# Side-chain swaps in a minibinder against NtaB

The target was the bacterial FMN reductase (NADH) NtaB.

Target sequence: MNAISKDMTRTFVPHRDDTRTLRDAFGRFATGVTVVTCDSTDGPVCITANSFSSLSLDPPLVMWAGDRNSRRFRYFQEARHFSVHVLSAEQAELCFGCSKDAFALQDIDHERCENGTPLLPDCLARFECEQHAYHDAGDHVIVIGKVLRASMADGDALTFYAGKLGQFAHQ

Starting minibinder: DKSIFDLLTDAFDDVEDYLKKYGDEIGVGEEVAIEADKELIDYIGNKAMPGEIKHDGKRYQVTLKRDGDKAKAFIKRLPN

Folding the sequences together gives this model.
């Protein structure tokens, strides 16, 4: 190959005084986007997260991570049940709405399951969960949910890569 | 880690906290500003990121934007 070799890597040691470089490196991993919901005495609560992962089939477990210093995350630590919604490419407005307002669902049509957890329509997948475990992990808490009921639909995934929203395209 | 979603969550939750303390002191059409995490500049650049919140029966337009080297949330009380 006669091409000039590109510098394909930047090597660094993470520093507490400069977390941006590590965040940029984390952003090289493409994710979906989720909205997590729970009920509370202050009304329905939502939060946007891109840390979702499947975890186990038996028992059926999922996980996401919340910022333990976030005032909003406290509702999810108190709730016995929550629902994770995998967003479609058509749901970018919901993605940002739930980032901006913990109580955005007061103005958005939704249903509730028997335990009172808010359920959002039109997402690609929905996992209705009970709290299974919590694990401290630095500045976040890993929340593990046992899936009580799941739903899915066809559609294109909303994705997040290198700080930008997009959608998945098959090859 | 602090994603754009965490940064937005923190910024808007900080606005809610400010309004709990000082919201009654903001008249309709008045605007105040509070600081936000400077890392938001990387996402908002020279643009503005608008939003609306309701607090204690009042409406507020909240705009995240750059002000010099800082990111700020501008909070304007709207008519009901």
């Amino acid at each position: 190959m006669n091409a000039i070799s590109k510098d394909m890597t930047r090597t660094f040691v993470p520093h507490r005084d400069d977390t941006r470089t590590l965040r940029d490196a984390f952003g090289r991993f493409a994710t979906g986007v989720t909205v997590v919901t729970c009920d509370s005495t202050d009304g329905p609560v939502c939060i946007t997260a891109n840390s979702f992962s499947s975890l186990s089939l038996d028992p059926p477990l999922v996980m996401w991570a919340g910022d333990r210093n976030s005032r909003r995350f406290r509702y999810f630590q108190e709730a016995r049940h929550f629902s994770v919604h995998v967003l479609s490419a058509e749901q970018a407005e919901l993605c940002f709405g739930c980032s901006k307002d913990a109580f955005a669902l007061q103005d958005i049509d939704h249903e509730r399951c028997e335990n009172g957890t808010p359920l959002l329509p039109d997402c690609l997948a929905r996992f209705e969960c009970e709290q299974h475990a919590y694990h401290d992990a630095g500045d976040h808490v890993i929340v593990i949910g046992k899936v009580l009921r799941a739903s899915m639909a066809d559609g294109d995934a909303l994705t997040f890569y290198a700080g930008k929203l997009g959608q998945f395209a098959h090859q | 880690d602090k994603s754009i979603f965490d940064l937005l969550t923190d910024a808007f939750d900080d606005v809610e906290d400010y309004l709990k303390k000082y919201g009654d002191e903001i008249g309709v059409g008045e605007e105040v500003a509070i600081e936000a995490d400077k890392e938001l500049i990387d996402y908002i650049g020279n643009k503005a990121m608008p939003g609306e919140i309701k607090h204690d029966g009042k409406r507020y337009q909240v705009t995240l934007k750059r002000d010099g080297d800082k990111a700020k949330a501008f909070i304007k009380r709207l008519p009901n």

All structures and shifts in binding described here came from computation, and none was checked by experiment.

## The N-terminal loop and the start of helix 1

We began with F5->H, in the binder's first helix, and predicted affinity decreased relative to the starting design, our first reference. F5 had nestled among the target's V33, T48, N50, C95 and F160. With histidine, the model could not place the binder reliably, perhaps because a smaller, polar ring suited this largely nonpolar pocket poorly.

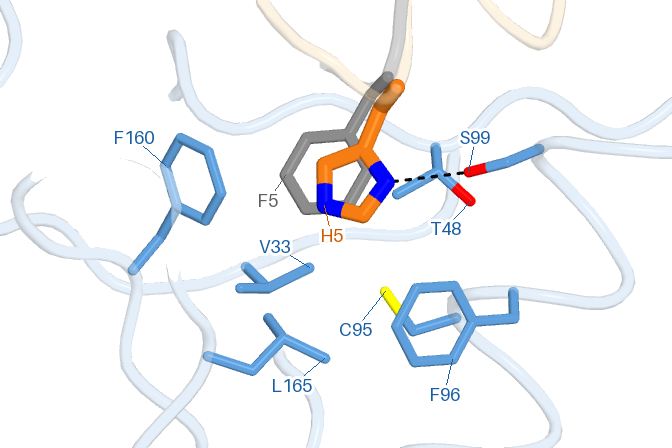
F5->H beside target V33, T48, C95 and F160, with the old side chain gray, the new one orange and target residues blue. Only one of the repeated predictions is pictured each time, with dashes for its possible hydrogen bonds; the text counts only contacts that most of the models share.

K2->L, in the binder's N-terminal loop, left computed binding about level, so the reference stood. Lysine had formed a salt bridge with target D67, whereas leucine lay against target F26 and H140. The binder's D1 and S3 also gained hydrogen bonds to target N50. Gains and losses apparently balanced.

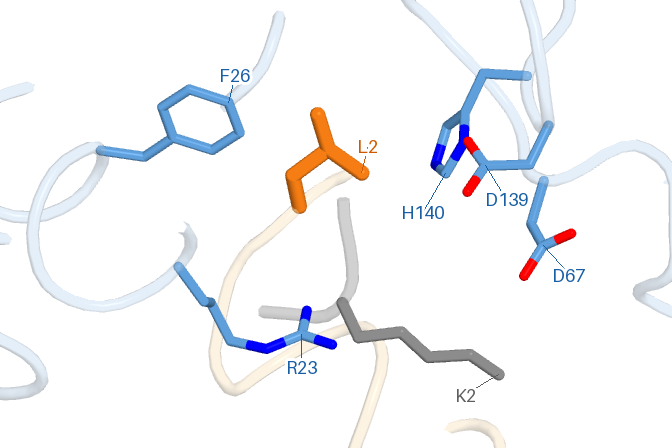
K2->L with target F26, D67 and H140.

The mutant F5->Q was less likely to bind, by the model. No dependable bound arrangement emerged to compare with the phenylalanine in its pocket. Burying an amide is costly without hydrogen-bond partners, which may have been the difficulty.

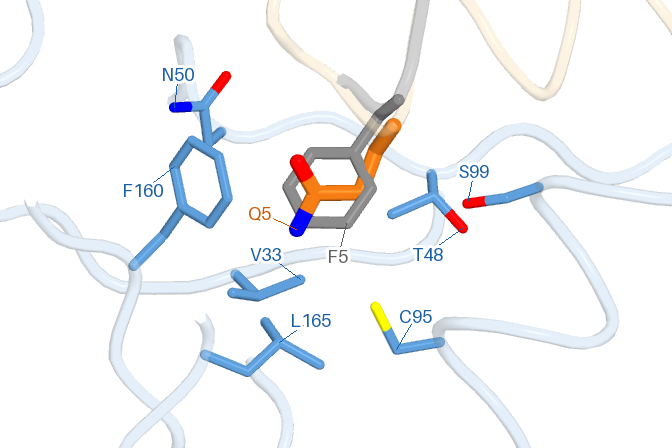
F5->Q among target V33, T48, N50, C95 and F160.

With D1->F, at the binder's very tip, predicted affinity increased. Aspartate had only grazed the target's D139 and H140. Phenylalanine rested against target R23 and F26 and made a backbone hydrogen bond to H140. A flat ring can pair well with both arginine and another aromatic, which plausibly explained the gain. This mutant became the reference.

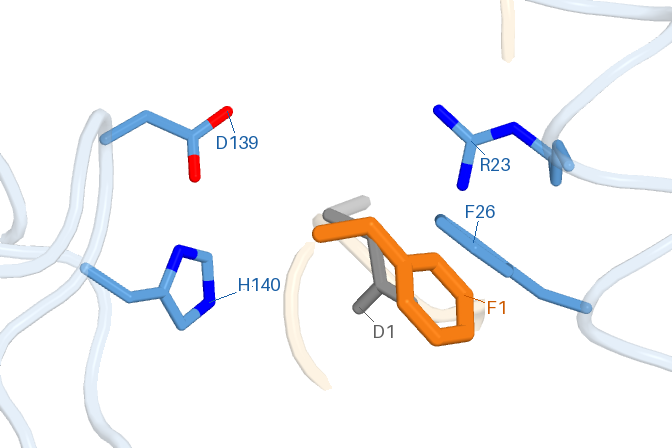
D1->F with target R23, F26, D139 and H140.

At that same position, F1->L sent computed binding down. Leucine preserved the contact with target F26 and the backbone hydrogen bond to H140, but no longer reached R23. Being hydrophobic did not seem to be enough, and F1 stayed.

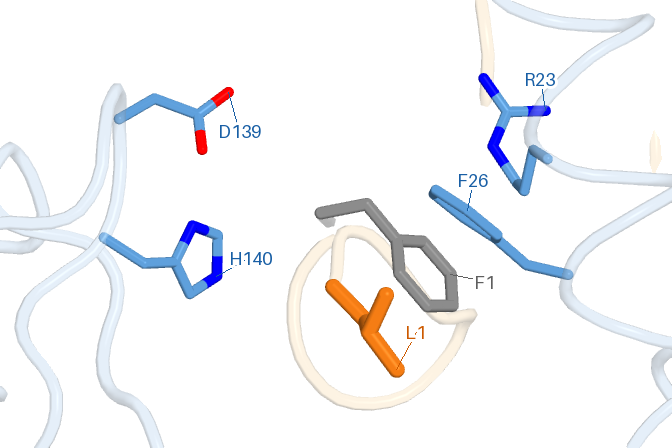
F1->L near target R23, F26 and H140.

Back in helix 1, L8->D made the design far less likely to bind, by the model. Leucine had leaned on the target's F96 and S99, and the mutant could not be positioned with any certainty. A likely reason was the cost of stripping water from a carboxylate beside an aromatic ring.

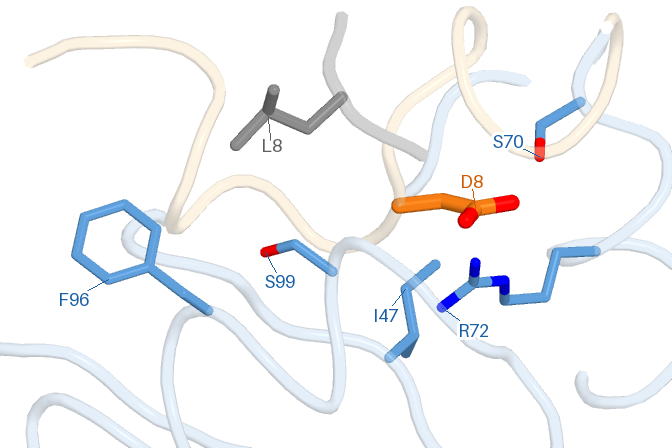
L8->D, superimposed on the reference's pose, with target I47, F96 and S99.

Next came F5->L, for which predicted affinity decreased. Leucine still touched target N50 and F160 but gave up V33, T48 and C95. Nearby, binder I4 lost its contact with target F160, and binder L8 with target S99. The pocket appeared to need size and shape as well as nonpolar character.

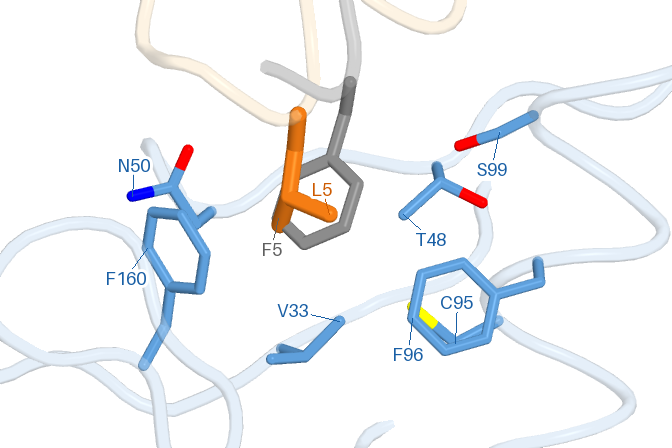
F5->L amid target V33, T48, N50, C95 and F160.

Computed binding went down with F1->M. The ring's packing against target R23 and F26 disappeared, and the backbone hydrogen bond moved from target H140 to D139. A flexible methionine was presumably a poor substitute for a broad, rigid face.

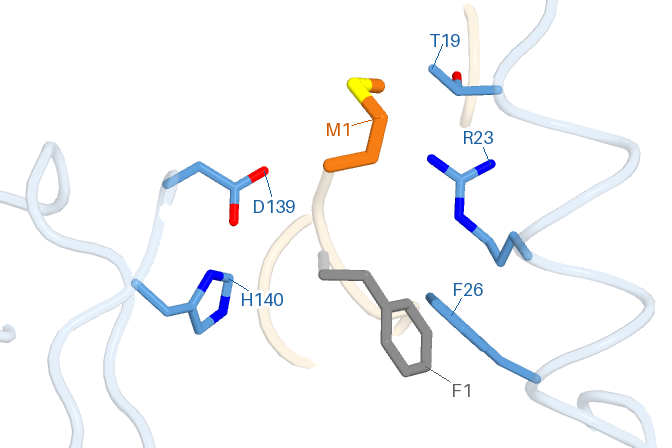
F1->M beside target R23, F26, D139 and H140.

## Along helix 1

Farther up the helix we came to D13->W, and predicted affinity decreased. Aspartate had lain against target R72 and formed a salt bridge with it. Tryptophan spread across target R71, R72 and A102, while the backbone hydrogen bond of binder F1 switched from target H140 to D139. The wider contact apparently failed to repay the lost charge pair.

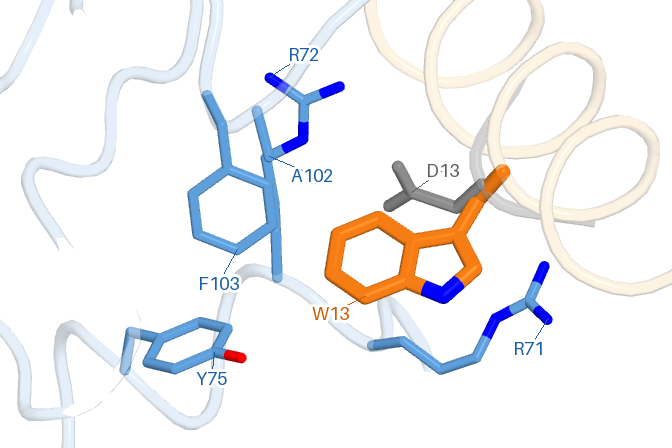
D13->W with target R71, R72 and A102.

F12->Y added just a hydroxyl, and computed binding went up. Both rings lay against target K100, so the local contacts did not explain the gain. Elsewhere, binder F1 gained a backbone hydrogen bond to target D139, binder D6 a hydrogen bond to target H140, and binder D42 a salt bridge with target R23. Other contacts vanished, including that of F1 with target R23. Y12 joined F1 in the new reference.

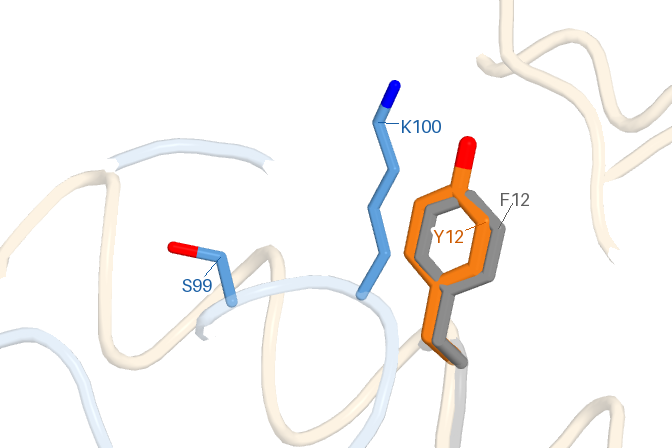
F12->Y next to target S99 and K100.

The charge reversal D10->K left the design less likely to bind, by the model. Aspartate had sat near the target's negative D67, but lysine ended up near its positive R71, seemingly trading one repulsion for another. Binder F1 also lost its backbone hydrogen bonds to target D139 and H140, which may have outweighed new contacts made by binder S3 and E39.

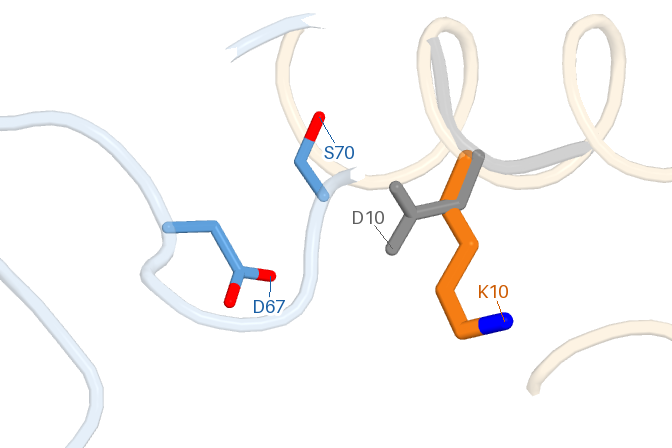
D10->K near target D67 and S70.

For E16->H, predicted affinity increased. Glutamate had made no lasting contact with the target, whereas histidine formed a hydrogen bond to the backbone of target K100. That bond probably helped secure the helix beside the patch where binder Y12 already rested. H16 was carried forward into the reference.

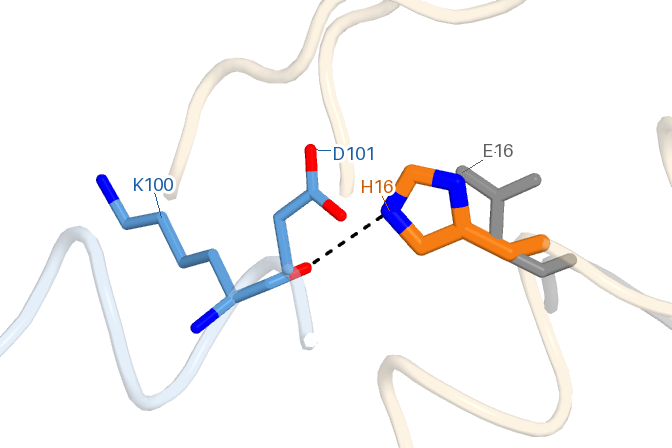
E16->H with target K100 and D101.

The swap F5->V brought computed binding down. Valine retained target T48 and F160 but lost V33, N50 and C95. Neighboring contacts shifted too: binder F1 regained target R23, while binder D6 let go of target H140 and binder L8 of target S99. Like leucine, valine seemed too small to fill the pocket.

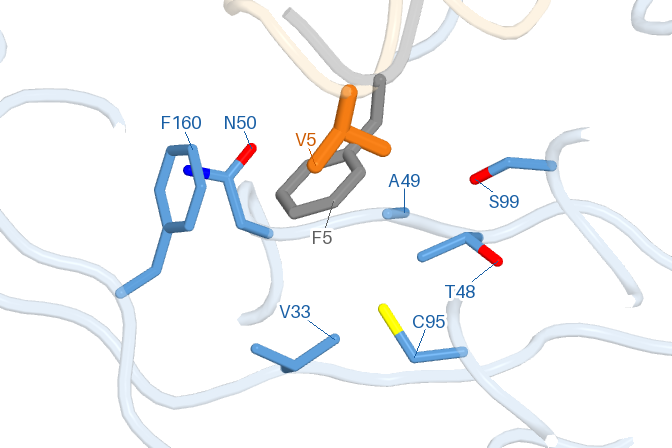
F5->V among target V33, T48, N50, C95 and F160.

## Acidic side chains on helices 1 and 2

On helix 2, E39->A left predicted affinity essentially unchanged. Glutamate had formed a salt bridge with target R23, which alanine hardly reached. That bridge apparently contributed little, as often happens when water competes for a charge pair. The reference kept E39.

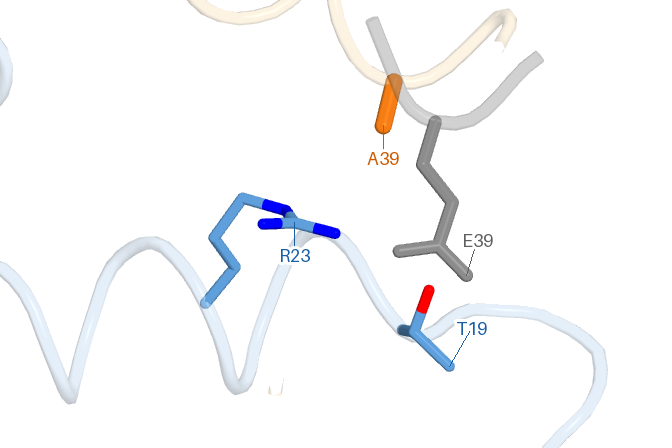
E39->A beside target T19 and R23.

With D13->T, on helix 1, computed binding went down sharply. Aspartate's packing and salt bridge with target R72 were gone, and threonine merely brushed R71 and R72. Binder K2 also stopped resting against target D67. Together with the tryptophan mutant, this suggested that the negative charge mattered, and that tryptophan's packing had cushioned its loss.

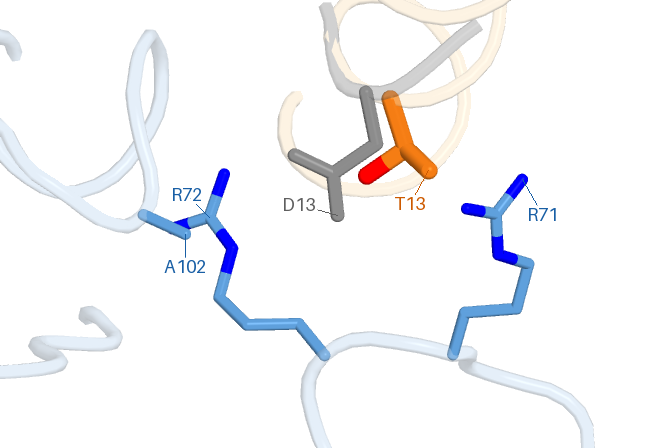
D13->T near target R71, R72 and A102.

The mutant D6->R was, by the model, less likely to bind. Arginine exchanged aspartate's hydrogen bond to target H140 for packing and a salt bridge with target D67. Meanwhile, binder K2 lost its packing against that same D67, binder D13 its packing against target R72, and binder F1 its backbone hydrogen bond to target D139. The new bridge seemed to cost its neighbors more than it supplied.

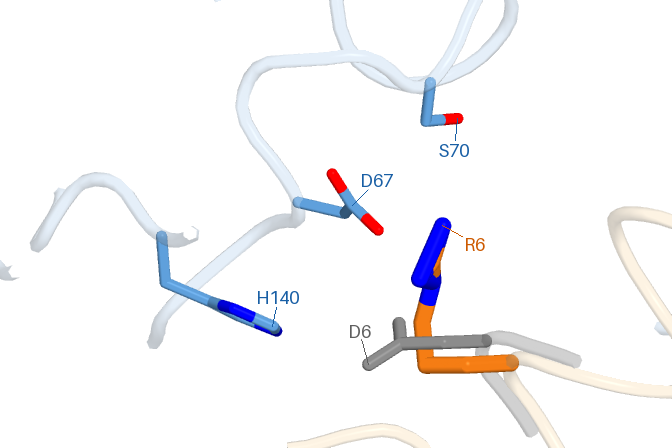
D6->R with target D67, S70 and H140.

## The whole interface

The best design of the series carried D1->F/F12->Y/E16->H. By the model, it was far more likely to bind than the starting design, and its interface was predicted with confidence.

Final sequence: FKSIFDLLTDAYDDVHDYLKKYGDEIGVGEEVAIEADKELIDYIGNKAMPGEIKHDGKRYQVTLKRDGDKAKAFIKRLPN

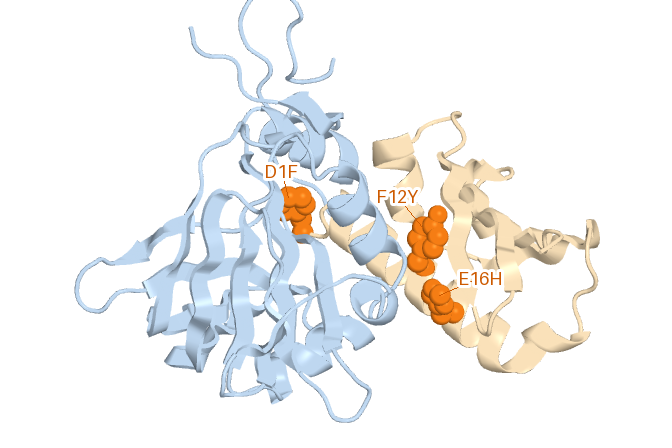
The whole final complex, with the target pale blue, the binder pale orange and the side chains that differ from the start as orange spheres.

So what did NtaB want from a binder? The predictions favored a nonpolar anchor on helix 1, with phenylalanine at position 5 filling the pocket of target V33, T48, N50, C95 and F160, and leucine at position 8 against target F96 and S99. They also favored an aromatic ring at position 1 beside target F26, and aspartate at position 13 facing target R72. Around target K100, they preferred tyrosine at position 12 and a hydrogen-bonding histidine at position 16. Binder positions 2 and 39 each tolerated the one swap tried.

The predictions argued against smaller or polar side chains at position 5, an acid at position 8, non-aromatic residues at position 1 and removal of the charge at position 13. They also disfavored positive charges at positions 6 and 10, however inviting the target's nearby D67 looked.